# Varying a helical minibinder against a sigma factor 70 region 4 protein

The target was an RNA polymerase sigma factor 70 region 4 type 2 domain-containing protein from Arcobacteraceae, possibly a single domain of it, and the binder was a 90-residue minibinder.

Target sequence: MNFTNSIQKHITKLVGTLKSEEELQEVLKRKFTRKEYKTFIAFEEGKSIDEIKSIVRDDEETIQKHYQTAIKKLNQELFKRELIALSFE

Starting design: NEEGMTPRQRAIERRIDRLERRLNVLYSRRDKVYEPILAVVRIIRAGIGTMSGEELFRNLRILRRLQRRLRRISRVIERLEREVMRLRAQ

Predicted starting complex, target first:
């Protein structure tokens, strides 16, 4: 799992430099719900819908909602600030 | 061994789920307060030097009210995040 690549591809506008891989994982674990986190990771690793349903224990519609909510959070302004290494203005 | 999915553990999971749903609402609400803050800052920055003293004070008062609301929401978020973390440790 490359957190930097996965986060960057879903953010429409990012200003600044992303934190380290370990720090990014920590932010996602803290800010995503448990199901949002599991769903996001599974989608980004290319798992099938059936595999994701087994991992998260929800139907396809709910899994898609988890994923879209995770992506929406990545695009919230104050969420994005949590992902950025110390700001340089 | 997963024998630990007792009625107590299921109750803890349901509580975590409720808190996480509340947090999602609060994150969205906080972001909606932040957007007007950025807008007011832009108005002040663009109008510095041409804005009347009355207009400036009005905008600063609006800004301070929004900042207080942002802090209030953030404090609730932080409290709920700690509660979720505490419950997950059980």
């Amino acid at each position: 799992m490359n957190f930097t690549n996965s986060i960057q591809k879903h953010i429409t506008k990012l200003v600044g430099t992303l934190k380290s891989e370990e720090e990014l994982q920590e932010v996602l674990k803290r800010k995503f719900t448990r199901k949002e986190y599991k769903t996001f990771i599974a989608f980004e690793e290319g798992k099938s819908i059936d595999e994701i349903k087994s991992i998260v224990r929800d139907d396809e519609e709910t899994i898609q909602k988890h994923y879209q909510t995770a992506i929406k959070k990545l695009n919230q302004e104050l969420f994005k600030r949590e992902l950025i290494a110390l700001s340089f203005e | 061994n997963e024998e630990g999915m007792t009625p107590r553990q299921r109750a803890i999971e349901r509580r975590i789920d409720r808190l996480e749903r509340r947090l999602n609402v609060l994150y969205s609400r906080r972001d909606k307060v932040y957007e007007p803050i950025l807008a007011v800052v832009r108005i002040i920055r663009a109008g510095i030097g041409t804005m009347s003293g009355e207009e400036l004070f009005r905008n600063l008062r609006i800004l301070r009210r929004l900042q207080r609301r942002l802090r209030r929401i953030s404090r609730v978020i932080e409290r709920l995040e700690r509660e979720v973390m505490r419950l997950r440790a059980q």

All structures and outcomes here were computed, not measured.

Helix 1 of the binder supplied most of the starting interface. At one end, its E13 formed a salt bridge with target R34, while its E20 lay against target T33 and hydrogen-bonded to the target R34 backbone. In the middle, binder N24 hydrogen-bonded to target E36 and K73, and binder Y27 rested on target K31 and K73. Farther along, binder R30, D31 and Y34 met target Q76, E77, L78 and R81. From helix 2, binder E81 paired with target K31.

Below, residues belong to the binder unless marked as the target's. Each trial was compared with the working design, the best variant up to that point.

## Trial 1: D31E+E35L

D31E+E35L greatly stabilized the predicted complex. On helix 1, D31 had touched target Q76 and hydrogen-bonded to the backbone of target E77 and L78. The longer E31 kept all but the last of these and also lay against target E77. Position 35, previously without a steady partner, now grazed target E77, and E81 settled against target K31.

Extra reach at 31 and less negative charge near a target glutamate may both have helped, but neither was tested alone. Both substitutions entered the working design.

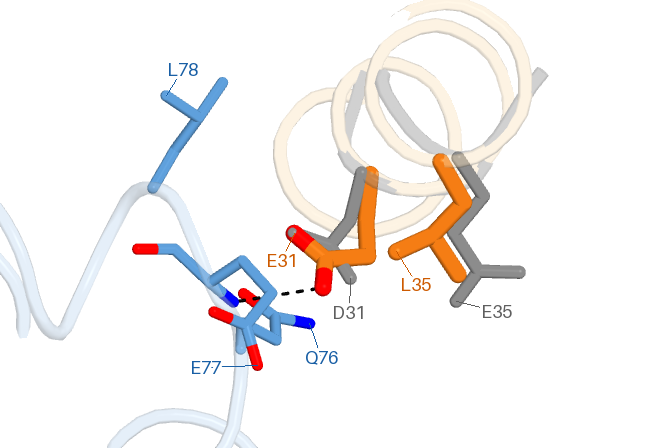
D31E+E35L beside target Q76, E77 and L78, with old side chains in gray, new ones in orange and target residues in blue. Dashes in these pictures mark polar contacts in a single prediction; the description keeps to bonds found in a majority of the models.

## Trial 2: N24Y+E81R

With N24Y+E81R, predicted binding came out far weaker than for the working design. N24 had hydrogen-bonded to target E36 and K73, and E81 had paired with target K31. The variant could not be placed reliably, so its contacts were unknown. Tyrosine may have crowded the middle of the interface, or arginine may have repelled target K31. The pair was dropped.

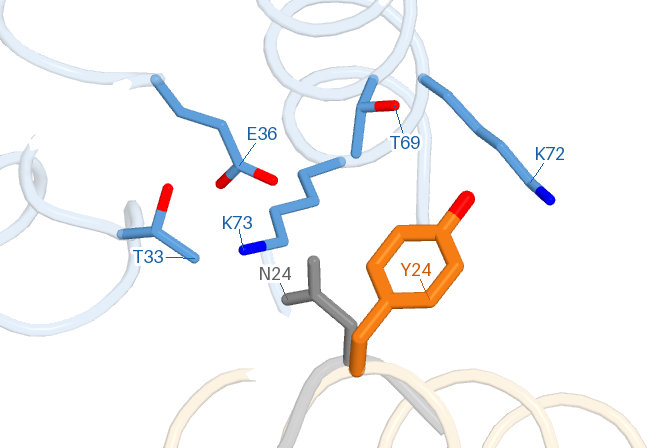
N24Y, laid onto the earlier design's pose, near target E36, K72 and K73.

## Trial 3: E20A+L70H

Introducing E20A+L70H was predicted to lower binding sharply. E20 had engaged target T33 and R34, while L70 on helix 2 had rested on target L78. No dependable binding arrangement emerged. Alanine cannot form side-chain hydrogen bonds, and histidine is a more polar partner for a leucine, so either could have been responsible. Neither was kept.

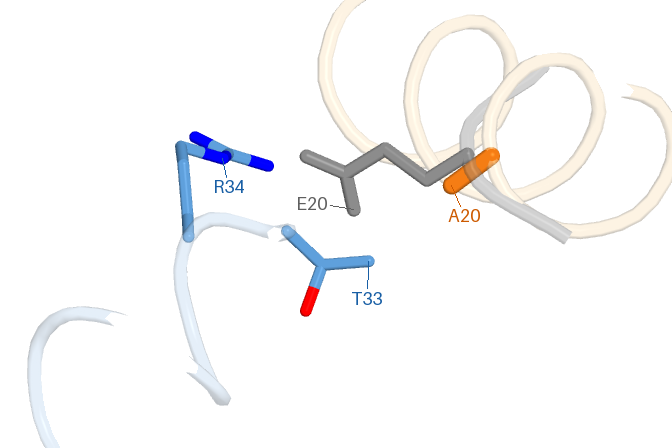
E20A, overlaid on the earlier design's pose, with target T33 and R34.

## Trial 4: N24Y+E81Q

N24Y+E81Q appeared strongly detrimental to predicted binding. The binder's placement was again uncertain, and the variant was discarded. Because glutamine is neutral, repulsion from target K31 could not explain this loss. Suspicion fell on the substitution shared with trial 2, a bulky ring where asparagine had bridged target E36 and K73, although N24Y was not tested alone.

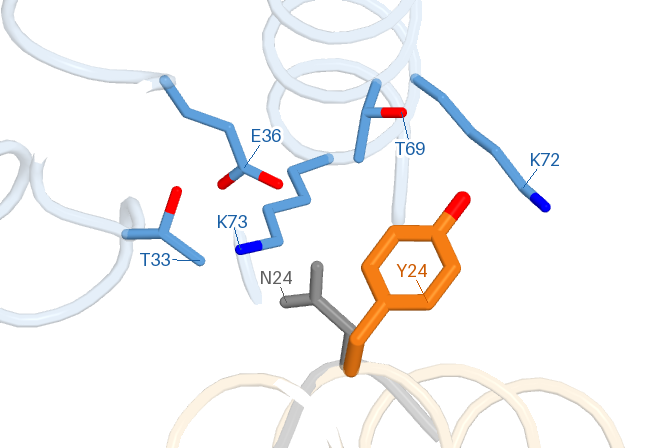
N24Y, superimposed on the earlier design's pose, among target E36, T69 and K73.

## Trial 5: N24E+R30V

The N24E+R30V variant was predicted to bind about as tightly as the working design. E24 traded asparagine's hydrogen bonds for a salt bridge with target K73, but sat near the like-charged target E36. V30 still touched target L78 without placing a positive charge beside target K31, and E31 regained the bond to the target L78 backbone. Gains and costs may have cancelled, and the working design stood.

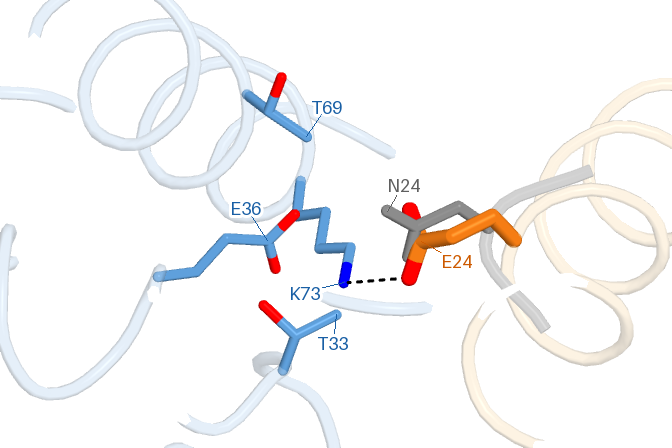
N24E with target T33, E36, T69 and K73.

## Trial 6: S28D+I77V

With S28D+I77V in place, the target was expected to be held more tightly. S28 on helix 1 had only brushed target Q76. D28 hydrogen-bonded to it and formed a salt bridge with target K72, while E31 recovered the bond to the target L78 backbone. Position 77 on helix 2 had no steady contact before or after. An acid meeting a lysine was thus the likelier explanation, though it was not isolated. Both substitutions were carried forward.

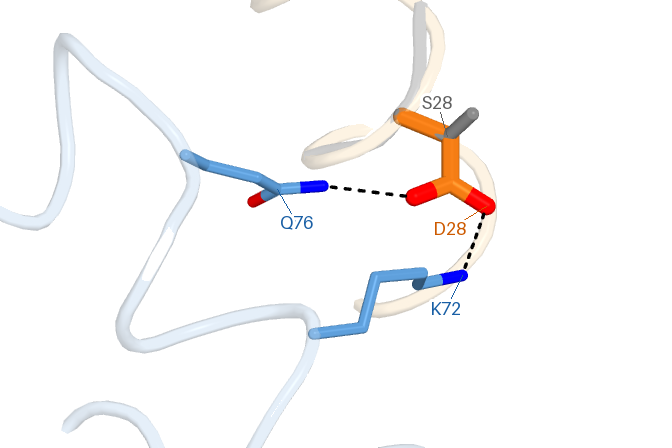
S28D beside target K72 and Q76.

## Trial 7: E13S+Q67V

E13S+Q67V left the predicted stability of the complex essentially unchanged. S13 replaced the salt bridge to target R34 with side-chain and backbone hydrogen bonds, which may have compensated. Position 67 on helix 2 had no lasting contact in either form. Elsewhere, N1 reached target R57 and R88 stopped leaning on target R34. The pair was not retained.

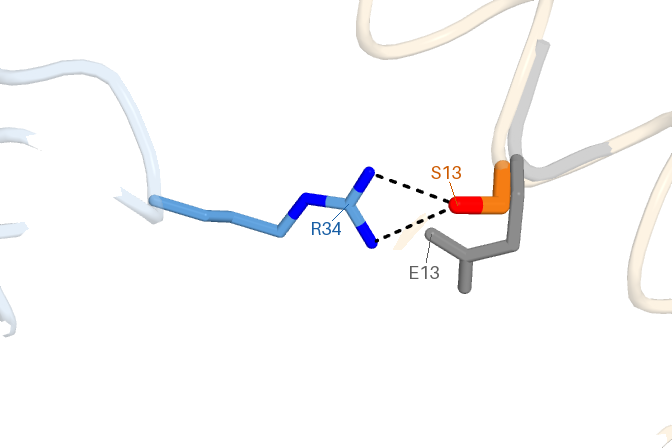
E13S next to target R34.

## Trial 8: E81S

With E81S, computed binding came out about equal to that of the working design. Serine lost both the packing and the salt bridge with target K31, while Y34 gained packing against target R81. The salt bridge therefore seemed dispensable, as ion pairs often are when water can replace a partner. E81 stayed.

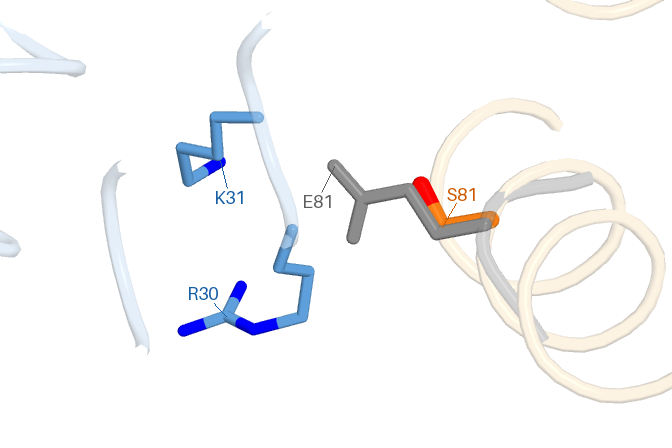
E81S near target R30 and K31.

## Trial 9: I16Y+R88G

Introducing I16Y+R88G left predicted binding intact. On helix 1, tyrosine lay against target R34 as isoleucine had. Near the end of helix 2, glycine gave up R88's hydrogen bonds to the backbone of target K29 and F32, and its contact with target R34. Separating two arginines may have offset those losses. Neither substitution was adopted.

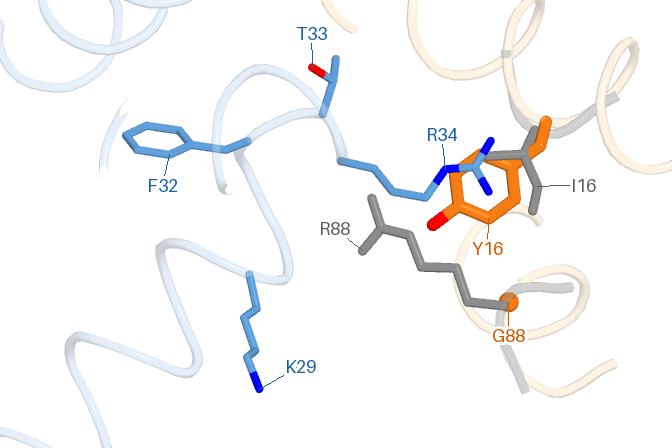
I16Y+R88G with target K29, F32, T33 and R34.

## Trial 10: E20Y+R88Y

E20Y+R88Y appeared highly detrimental to modelled binding. Y20 lost the bond to the target R34 backbone, bonding instead to the backbone of target R30 and F32 and resting on target F32 and T33. Y88 touched target R34 but lacked arginine's backbone bonds. M85 met target R30, and E31 lost its bond to target L78.

Together with trial 3, this suggested that glutamate suited position 20 beside the basic target R34, though both trials included a second substitution. The pair was rejected.

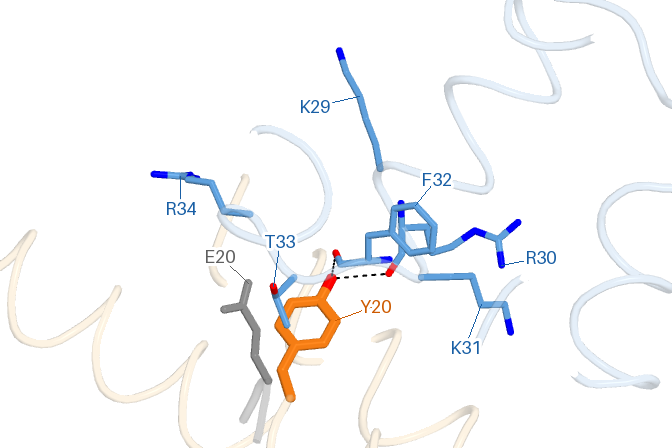
E20Y among target R30, F32, T33 and R34.

## Trial 11: E31Y+R88W

The E31Y+R88W variant was predicted to bind far less tightly than the working design. Y31 touched only target Q76, losing the backbone bonds to target E77 and L78, and W88 touched only target R34. D28 also lost its bond to target Q76, while L35 and L38 came away from target E77. The ring at 31 may have unsettled this whole patch, but a cost from an aromatic at 88 could not be excluded. Neither was kept.

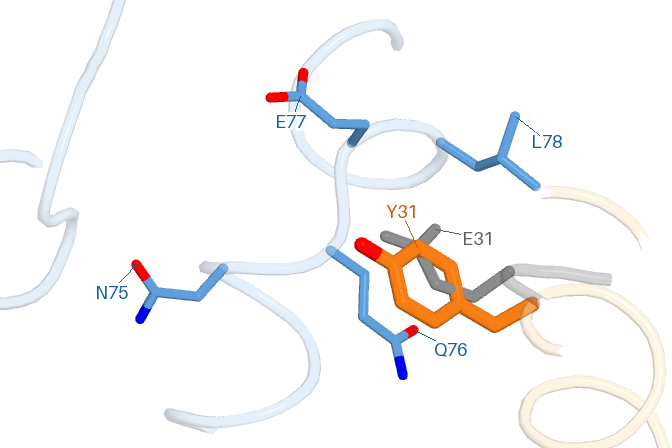
E31Y beside target Q76, E77 and L78.

## Trial 12: R30Q

With R30Q, the binder was expected to hold the target more tightly. On helix 1, R30 had rested on target L78 while bringing a positive charge close to target K31. Glutamine preserved the packing without the charge, and E81 gained contact with target R30. Relief of repulsion was the probable reason. Valine had also removed that charge in trial 5, where N24E may have masked a benefit. R30Q joined the working design.

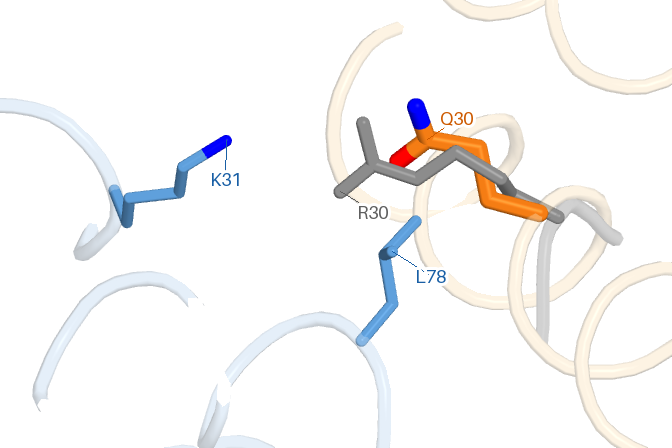
R30Q with target K31 and L78.

## Trial 13: E13S+E31Q

E13S+E31Q left the modelled complex about as stable as before. S13 again hydrogen-bonded to target R34. Q31 still touched target Q76 and bonded to the target E77 backbone, but lost the bond to target L78. Packing by positions 31 and 35 on target E77, and by R88 on target R34, also lapsed, while Y34 bonded to target R81 and L70 met target L78. Shape may have mattered more than charge at 31. The pair was set aside.

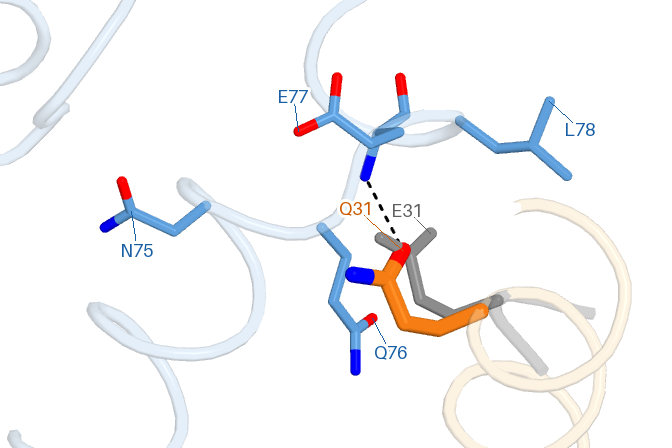
E31Q near target Q76, E77 and L78.

## Trial 14: L38R+R61L

With L38R+R61L, predicted binding came out roughly level with the working design. On helix 1, R38 kept leucine's contact with target E77 and added a salt bridge to it. Position 61 on helix 2 had no steady partner either way. The added ion pair brought no evident gain, and neither substitution was retained.

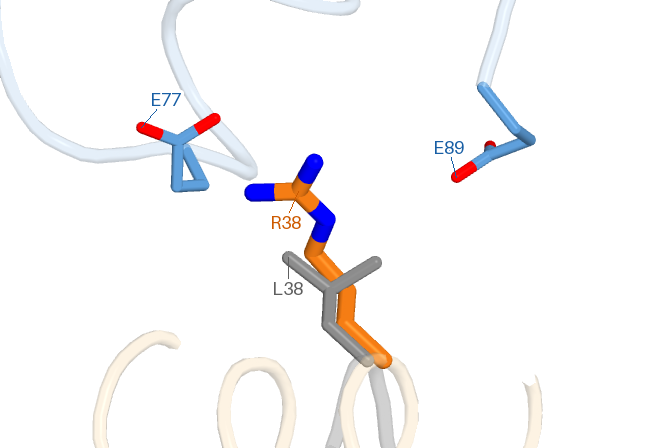
L38R with target E77 and E89.

## Trial 15: E13D+L38K

Introducing E13D+L38K left computed binding much as it was. The shorter D13 still formed a salt bridge with target R34, and K38 both touched and paired with target E77. Both ends of the helix 1 interface seemed tolerant, and the working design was unchanged.

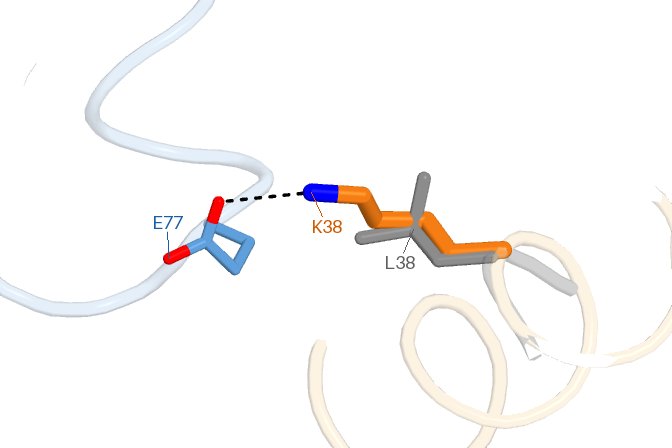
L38K beside target E77.

## Trial 16: L38R

L38R alone appeared inconsequential for predicted binding. Arginine again added a salt bridge to target E77 while preserving the packing, which argued against R61L having hidden a gain in trial 14. The cost of stripping water from the charges may have balanced their attraction. L38 remained.

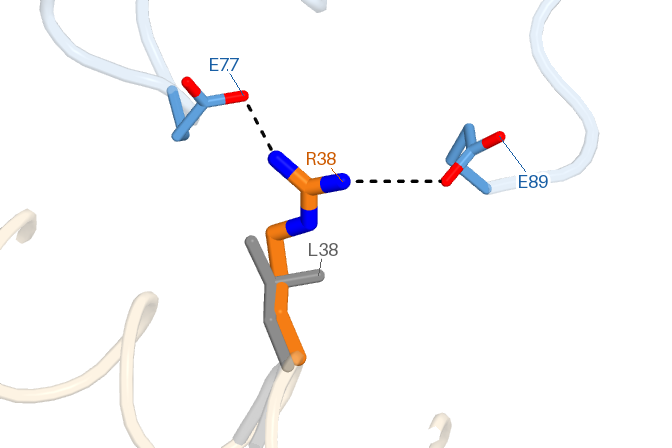
L38R near target E77 and E89.

## The best design

The best design came from trial 12 and carried S28D+R30Q+D31E+E35L+I77V. It was predicted to bind far better than the starting design, with a confidently modelled interface.

Final design: NEEGMTPRQRAIERRIDRLERRLNVLYDRQEKVYLPILAVVRIIRAGIGTMSGEELFRNLRILRRLQRRLRRISRVVERLEREVMRLRAQ

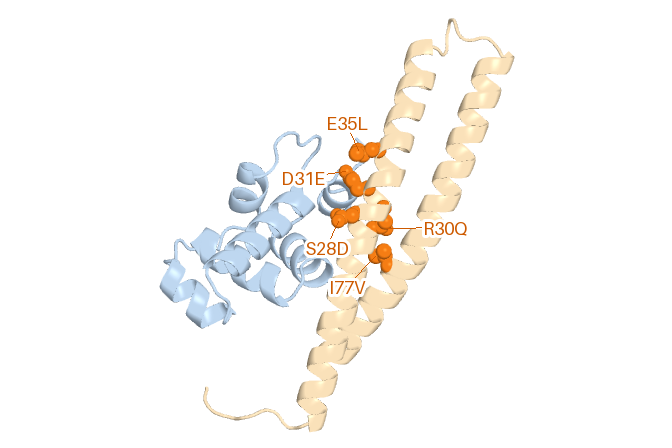
The whole final complex, with the target in pale blue, the binder in pale orange and side chains that differ from the start as orange spheres.

## What this target wants from a binder

The predictions favored a helix presenting acidic and neutral polar side chains to a largely basic surface. The best arrangement had glutamate at 20 by target T33 and R34, asparagine at 24 bridging target E36 and K73, aspartate at 28 for target K72 and Q76, and uncharged glutamine at 30 on target L78. Position 31 suited glutamate or glutamine reaching the target E77 backbone, accompanied by leucine at 35. Y27 and Y34 supplied packing and D17 paired with target R34, but these were never varied.

Positions 13, 16 and 38 tolerated the alternatives tried, as did 81 with serine and 88 with glycine, and an extra salt bridge to target E77 added no clear predicted affinity. The predictions disfavored arginine at 30 near target K31. They went strongly against variants that replaced E20 or placed aromatic rings at 24, 31 or 88, although each of those was tested only alongside another substitution.